The target is an HMG box domain-containing protein from Rhizophagus, possibly just one domain of it, and the starting design is a 67-residue minibinder.

Target sequence: MSEGKIPMENLAISLINILNRRNIFPPLFNNPESFVHPVDSKKKPFNSFMICRRNVYKESNRKGNHNMRVISKAAGILWNSASLEEKNVYKEIADRVHEIYLLRSCTFKFKLKIPFPKEPSPHPLSATNPKKDLNRSKIFFLLN

Starting sequence: PPFFEFMDAEELLAAAQDAVDSGKATEEELDILERRLDELREYGSDDEELIREMEEIIKKFKKKLAQ

In silico complex, binder last:
Amino acid sequence: MSEGKIPMENLAISLINILNRRNIFPPLFNNPESFVHPVDSKKKPFNSFMICRRNVYKESNRKGNHNMRVISKAAGILWNSASLEEKNVYKEIADRVHEIYLLRSCTFKFKLKIPFPKEPSPHPLSATNPKKDLNRSKIFFLLN
Amino acid sequence: PPFFEFMDAEELLAAAQDAVDSGKATEEELDILERRLDELREYGSDDEELIREMEEIIKKFKKKLAQ
């Protein structure tokens, strides 16, 4: 690993030292709607790392660096060295992106459907048993 | 198999070539490569060589998947 020169990693580290880390952790570009694919897209949804990488791309371009070999390596280094708390901010954004996609997909399909009876998942009295069903209500909504 | 979506550009090109050479190219990997090409065009548009390399490996992927 250390035989010869590794100039790309050195360039990536130099870039990281120039970037404003405060624009990445927490993310400056954090609007979940900007990451939501159109309904019927076959593309993989953005995950937490991909959202972080997009923030690194934008910050790097703002600093005048457009070398994607260097920038993509820098994004990996930054992500691997980020704390679990810093990564969790990105996971929350990614979860919200997925929620918005599901809501848009459901809304688009429901324009032409008769609404279901009230029995589907929201049972305020049973689903709001506060100590036991909170996780179940959340999971059931995500599955639907 | 390595996760394409977490690789830097150099790692990705090498892993994609290996997948082509070993006959293990997949549609999921192709989708990831096409997204990365879109990113290269948006954020690194003046790196014409990297864009060309990604375009060529995507072409090889499509050819292998058609076999």

The binder has three helices, and the second makes much of the contact. There, Arg35 hydrogen-bonds to the target's His37 and Lys44, Glu39 pairs with target Arg53, and Tyr43 lies against target Arg54, Tyr57, Lys58, Asn61 and Met68. Near the binder's N-terminus, Glu5 and Asp8 form salt bridges with target Lys44 and Lys73, while helix 3 reaches target Arg69.

Every structure here, and every gain, loss or lack of change, is a computed estimate rather than a measurement. Each candidate carries substitutions in the binder and is compared with the incumbent, the best design so far.

Problem. What follows from changing aspartate 8 to glutamate and isoleucine 32 to glutamine?

Solution. The candidate is predicted to bind much more weakly. The longer Glu8, in the opening loop, still rests on target Ser72 and Lys73 but loses the salt bridge. Gln32 makes no lasting contact, and binder Glu5 and Arg35 lose their bonds to target Lys44. These losses may outweigh new contacts with target Arg69.

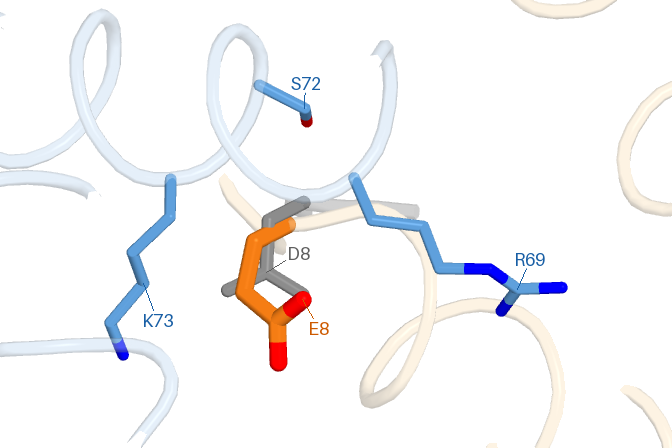
Aspartate 8 to glutamate near target Arg69, Ser72 and Lys73, with the old side chain gray, the new one orange and target residues blue. Dashes in these pictures mark polar contacts in a single prediction; a bond that most other predictions lack is treated as absent in the text.

Problem. How does the design respond to glycine 44 to alanine and lysine 60 to glutamate?

Solution. It is predicted to bind far more weakly, and no reliable placement emerges. Gly44, in the loop after helix 2, only grazes target His66 and Met68, and Lys60 has no stable partner, so contacts explain little. The turn may need glycine's backbone freedom.

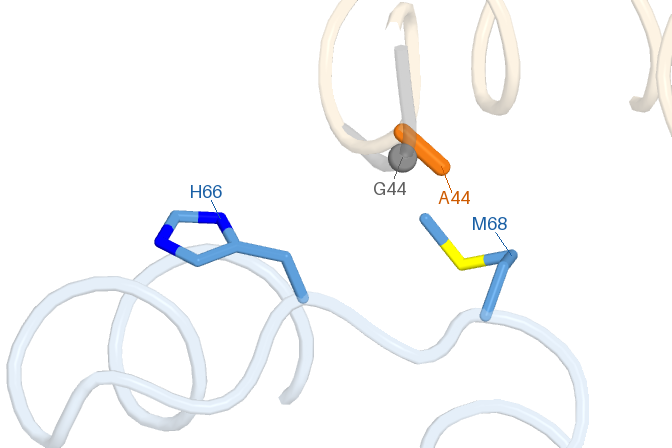
Glycine 44 to alanine beside target His66 and Met68.

Problem. What happens with glutamate 10 to leucine and arginine 35 to lysine?

Solution. Much weaker binding is predicted, with no dependable model of the complex. In the incumbent, Glu10 of helix 1 lies against target Met8 and Arg69, a basic neighbor that probably suits an acid better than leucine. Lys35 keeps arginine's charge but may not reproduce its hydrogen bonds to target His37 and Lys44.

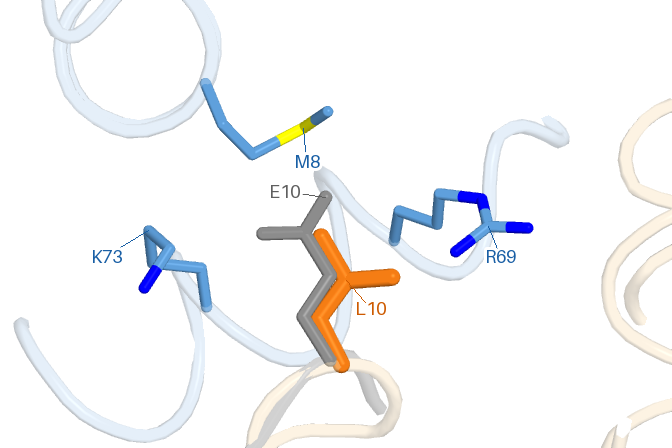
Glutamate 10 to leucine, overlaid on the earlier pose, with target Met8, Arg69 and Lys73.

Problem. What is the effect of methionine 7 to aspartate with alanine 9 to methionine?

Solution. This pair is predicted to bind more weakly. Asp7 gains a salt bridge to target Lys73, and Met9 settles against target Arg69 and Ser72. However, binder Glu5 loses its bonds to target Lys44 and Arg53, and binder Phe6 leaves target Phe49. The opening loop seems to trade its existing hold for a poorer one.

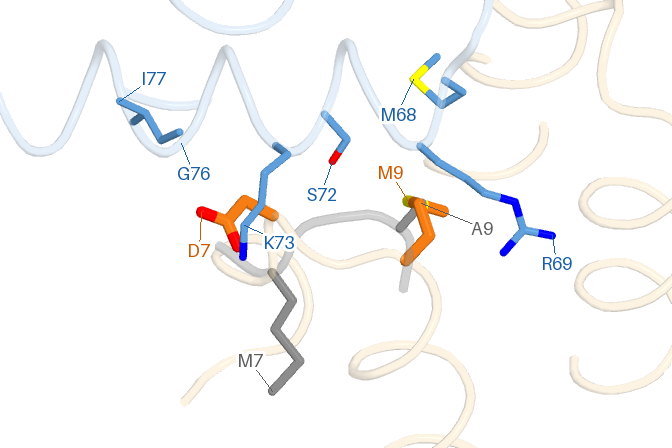
Methionine 7 to aspartate and alanine 9 to methionine, with target Arg69, Ser72, Lys73 and Gly76.

Problem. How does a candidate fare with glutamate 39 to alanine, aspartate 46 to leucine, aspartate 47 to alanine and glutamate 53 to serine?

Solution. It is predicted to bind much more weakly and cannot be placed with confidence. Four acids disappear opposite a basic surface. The aspartates make little contact, but binder Glu39 and Glu53 pair with target Arg53 and Arg69, respectively, and neither replacement can form a salt bridge.

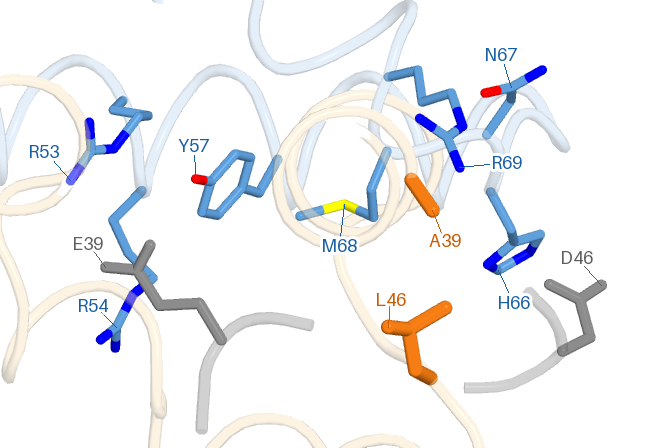
Glutamate 39 to alanine and aspartate 46 to leucine on the earlier pose, with target Arg53, Tyr57 and Arg69.

Problem. What comes of glutamate 28 to glycine, aspartate 46 to leucine, leucine 50 to arginine and glutamate 53 to aspartate?

Solution. The prediction is for far weaker binding, in an uncertain orientation. Gly28 cannot keep the salt bridge to target Lys44. Binder Leu50 rests on target Met68 and Arg69, so arginine there could bring two positive charges together, while the shorter Asp53 might fall short of that same Arg69.

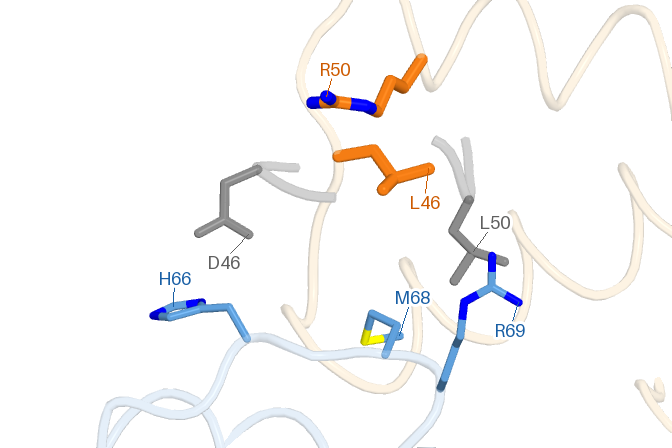
Leucine 50 to arginine and aspartate 46 to leucine on the earlier pose, near target His66, Met68 and Arg69.

Problem. What results when glutamate 5, phenylalanine 6 and glutamate 39 each change to leucine, and glutamate 49 to tyrosine?

Solution. This candidate is predicted to bind much more weakly, with no convincing arrangement on the target. Leucines cannot supply the salt bridges from binder Glu5 and Glu39 to target Lys44 and Arg53, and Leu6 offers no ring to target Phe49. Binder Glu49 is peripheral, so those losses are the likelier causes.

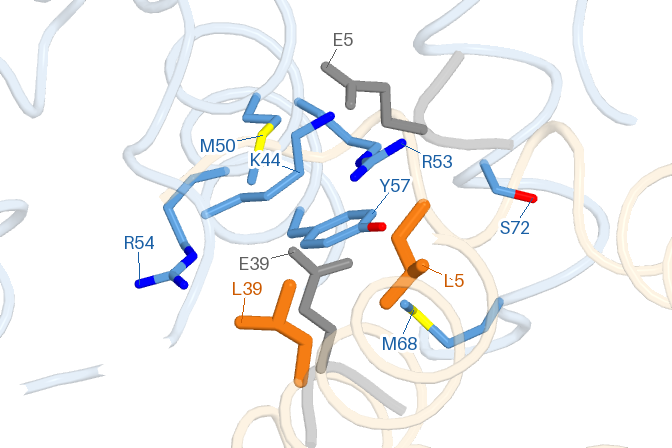
Glutamate 39 to leucine and glutamate 5 to leucine on the earlier pose, with target Lys44, Arg53 and Tyr57.

Problem. Do leucine 40 to asparagine and tyrosine 43 to leucine alter binding?

Solution. The pair is predicted to bind more weakly. Asn40 still meets target Met68, but with a polar group less suited to methionine. Leu43 keeps touching target Arg54, Tyr57 and Lys58, yet loses the packing on target Asn61 and Met68 and the hydrogen bond to Arg54. Leucine probably covers too little of this broad patch.

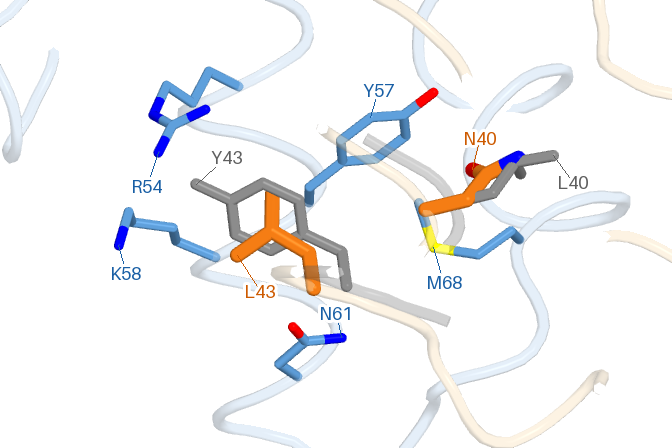
Tyrosine 43 to leucine and leucine 40 to asparagine, with target Arg54, Tyr57, Lys58, Asn61 and Met68.

Problem. What is the outcome of glutamate 5 to alanine, leucine 13 to phenylalanine, arginine 36 to alanine and leucine 50 to glutamine?

Solution. Far weaker binding is predicted, and the binder's position is unresolved. Ala36 removes a positive charge beside target Arg53, which could help. But Ala5 lacks the acid that engages target Lys44 and Asn47, and Gln50 makes a hydrophobic contact polar. Phe13 also adds bulk to helix 1, so the cause cannot be isolated.

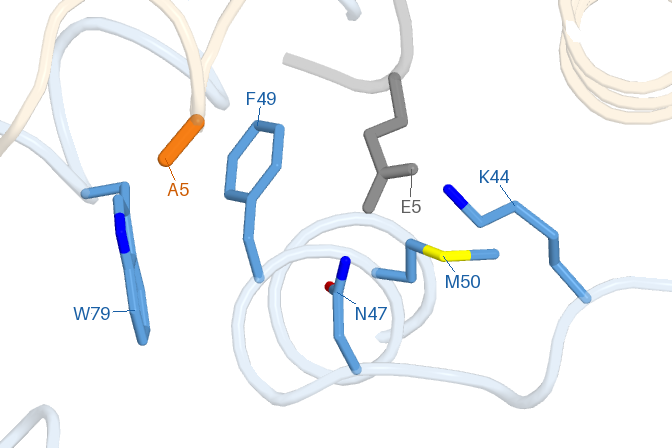
Glutamate 5 to alanine on the earlier pose, with target Lys44, Asn47 and Phe49.

Problem. How do arginine 35 to tyrosine and tyrosine 43 to phenylalanine affect the design?

Solution. It is predicted to bind more tightly and becomes the incumbent. Tyr35 gives up arginine's hydrogen bonds in this model but lies against target Phe46 as well as Met50, a nonpolar pair suited to a ring. Phe43 loses the hydrogen bond to target Arg54 while preserving all of tyrosine's packing, suggesting that the ring matters more than the hydroxyl. Binder Glu10 and Asp47 also gain salt bridges to target Arg69. Neither substitution can be credited alone.

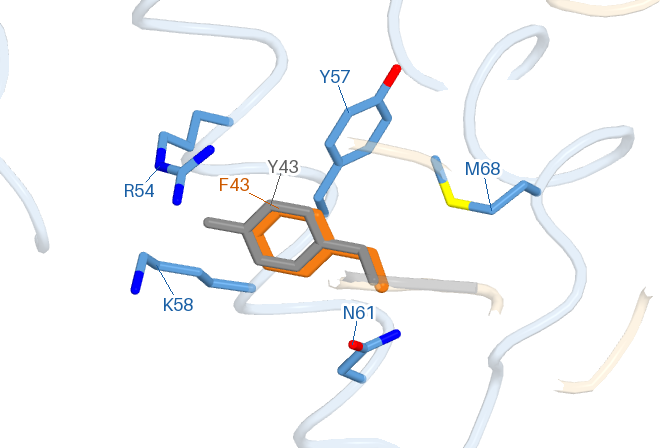
Tyrosine 43 to phenylalanine among target Arg54, Tyr57, Lys58, Asn61 and Met68.

Problem. What happens when arginine 36 and glutamate 39 both change to glutamine?

Solution. The candidate is predicted to bind much more weakly, and the binder shifts on the target. Gln36 ends the like-charge encounter with target Arg53, but Gln39 loses both the salt bridge to that arginine and the hydrogen bond to target Tyr57. Since glutamine nearly matches glutamate in shape, the missing charge is a plausible cause.

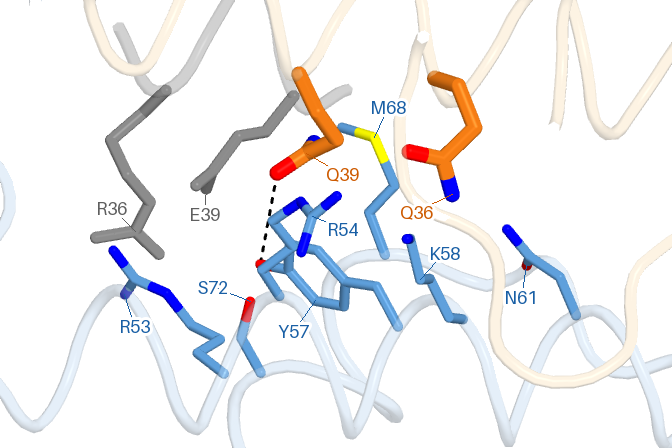
Glutamate 39 to glutamine and arginine 36 to glutamine, with target Arg53, Arg54 and Tyr57.

Problem. What follows from phenylalanine 6 to tyrosine, serine 22 to lysine, isoleucine 32 to serine and arginine 36 to methionine?

Solution. Predicted to bind more tightly, this candidate takes over as incumbent with all four substitutions. Tyr6 keeps a ring against target Phe49, and Lys22 has no persistent target contact. Ser32 exchanges packing on target Lys44 for a hydrogen bond. Met36 only brushes the target, but removes the positive charge beside target Arg53, this time with binder Glu39 intact. That relief and the new hydrogen bond may explain the gain, despite a lost salt bridge between binder Glu53 and target Arg69.

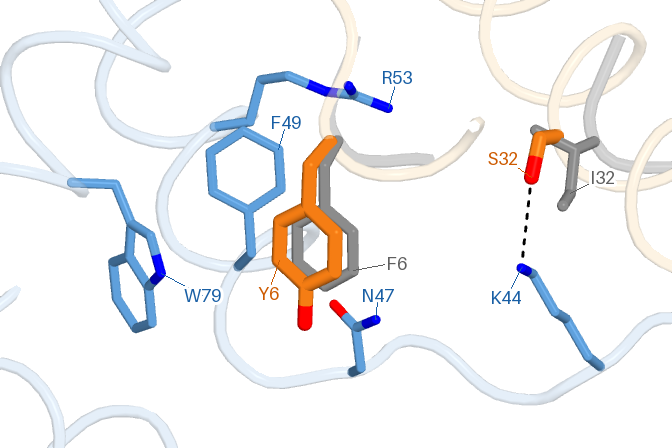
Phenylalanine 6 to tyrosine and isoleucine 32 to serine, with target Lys44, Asn47 and Phe49.

Problem. How does the design fare with aspartate 8 to glutamate, aspartate 38 to tryptophan, glycine 44 to glutamine and leucine 50 to glutamine?

Solution. It is predicted to bind far more weakly, with no trustworthy placement. Trp38 cannot keep the salt bridge to target Lys43, and Glu8 may again miss its pairing with target Lys73. Gln44 could strain the turn, while Gln50 replaces a leucine resting on target Arg69.

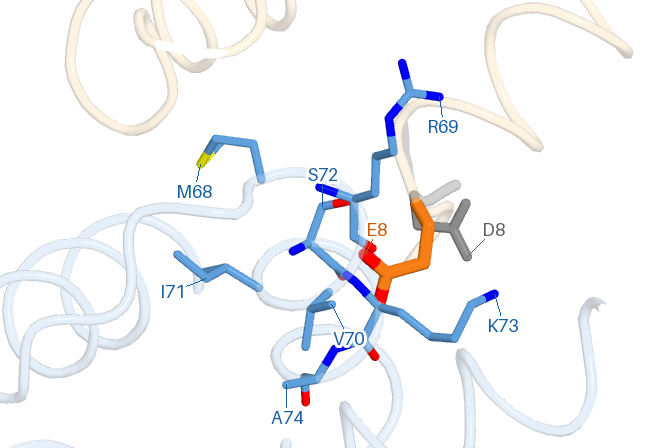
Aspartate 8 to glutamate on the earlier pose, with target Arg69, Ser72 and Lys73.

Problem. What is the effect of leucine 40 to lysine, phenylalanine 43 to valine, aspartate 47 to proline and glutamate 53 to methionine?

Solution. Much weaker binding is expected, and the modelled complex is unreliable. Valine is probably too small for the patch around target Tyr57 that binder Phe43 covers. Lys40 would put a charge against target Met68, and Pro47 cannot form the salt bridge to target Arg69.

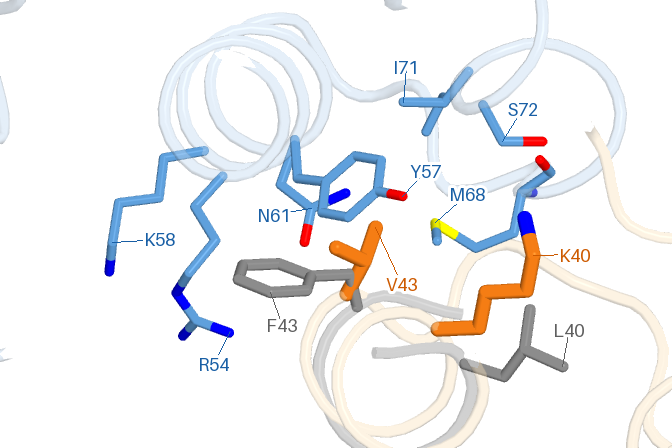
Phenylalanine 43 to valine and leucine 40 to lysine on the earlier pose, with target Tyr57, Asn61 and Met68.

Problem. What comes of tyrosine 35 to alanine, glutamate 39 to phenylalanine, leucine 40 to tryptophan and glycine 44 to isoleucine?

Solution. The candidate is predicted to bind much more weakly and finds no well-defined position. In the incumbent, Tyr35 covers target Phe46 and Met50 and now also hydrogen-bonds to target His37 and the Lys44 backbone, all beyond alanine's reach. Phe39 removes the acid facing target Arg53, while Trp40 and Ile44 may crowd target Met68.

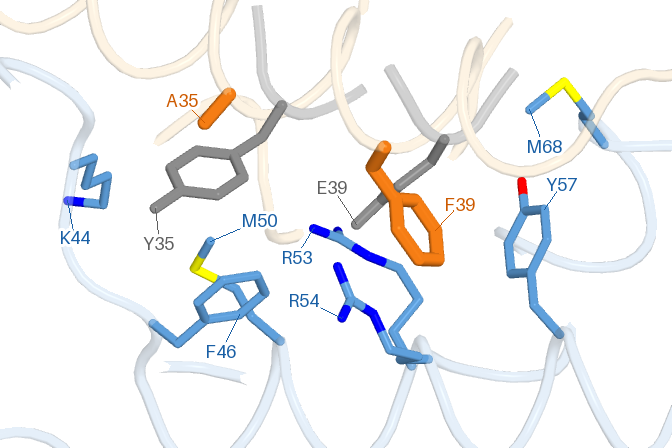
Glutamate 39 to phenylalanine and tyrosine 35 to alanine, with target Phe46, Met50, Arg53 and Tyr57.

Problem. What do methionine 7 to phenylalanine and leucine 40 to histidine do?

Solution. Together they are predicted to bind more weakly. Phe7, like methionine, only skims target Arg53. His40 still meets target Met68, but binder Phe43 loses its contact with that residue. A more polar ring at position 40 may disturb this small hydrophobic cluster.

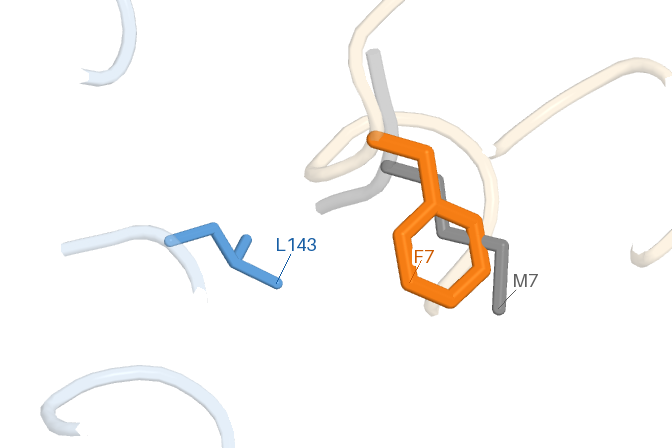
Methionine 7 to phenylalanine, with the old binder overlaid on the new pose and target Leu143 drawn.

Problem. What results from glutamate 39 to valine and leucine 50 to valine?

Solution. Far weaker binding is predicted, without a credible docked structure. Val39 can neither pair with target Arg53 nor hydrogen-bond to target Tyr57, and Val50 has less reach than leucine toward target Arg69. Valine also favors helices less than either original residue.

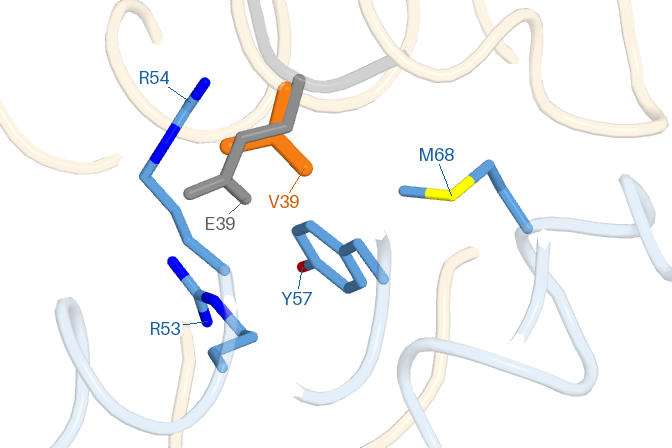
Glutamate 39 to valine on the earlier pose, with target Arg53, Arg54 and Tyr57.

The best design overall carries Tyr6, Lys22, Ser32, Tyr35, Met36 and Phe43. It is predicted to bind much more tightly than the starting design, and its interface is modelled with confidence.

Final sequence: PPFFEYMDAEELLAAAQDAVDKGKATEEELDSLEYMLDELREFGSDDEELIREMEEIIKKFKKKLAQ

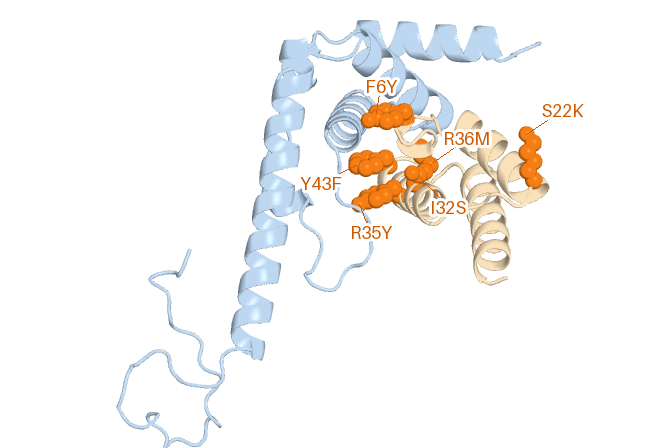
The final complex, with the target pale blue, the binder pale orange and side chains that differ from the start as orange spheres.

Against this basic surface, the predictions favor well-placed binder acids: Glu39 facing target Arg53 and Tyr57, Glu5 at target Lys44, Asp8 at target Lys73, Asp38 at target Lys43, and Glu10 and Asp47 at target Arg69. They favor binder rings at position 35 over target Phe46 and Met50, at 43 over target Tyr57 and Met68, and at 6 beside target Phe49. Leucines at binder positions 40 and 50, glycine at 44, serine at 32 and uncharged methionine at 36 complete the pattern.

Because substitutions come in groups, these preferences are inferences. The predictions argue against removing the acid at binder position 39, shrinking the ring at 43, putting polar side chains at 40 or 50, replacing Gly44, or placing positive charge beside the target's arginines.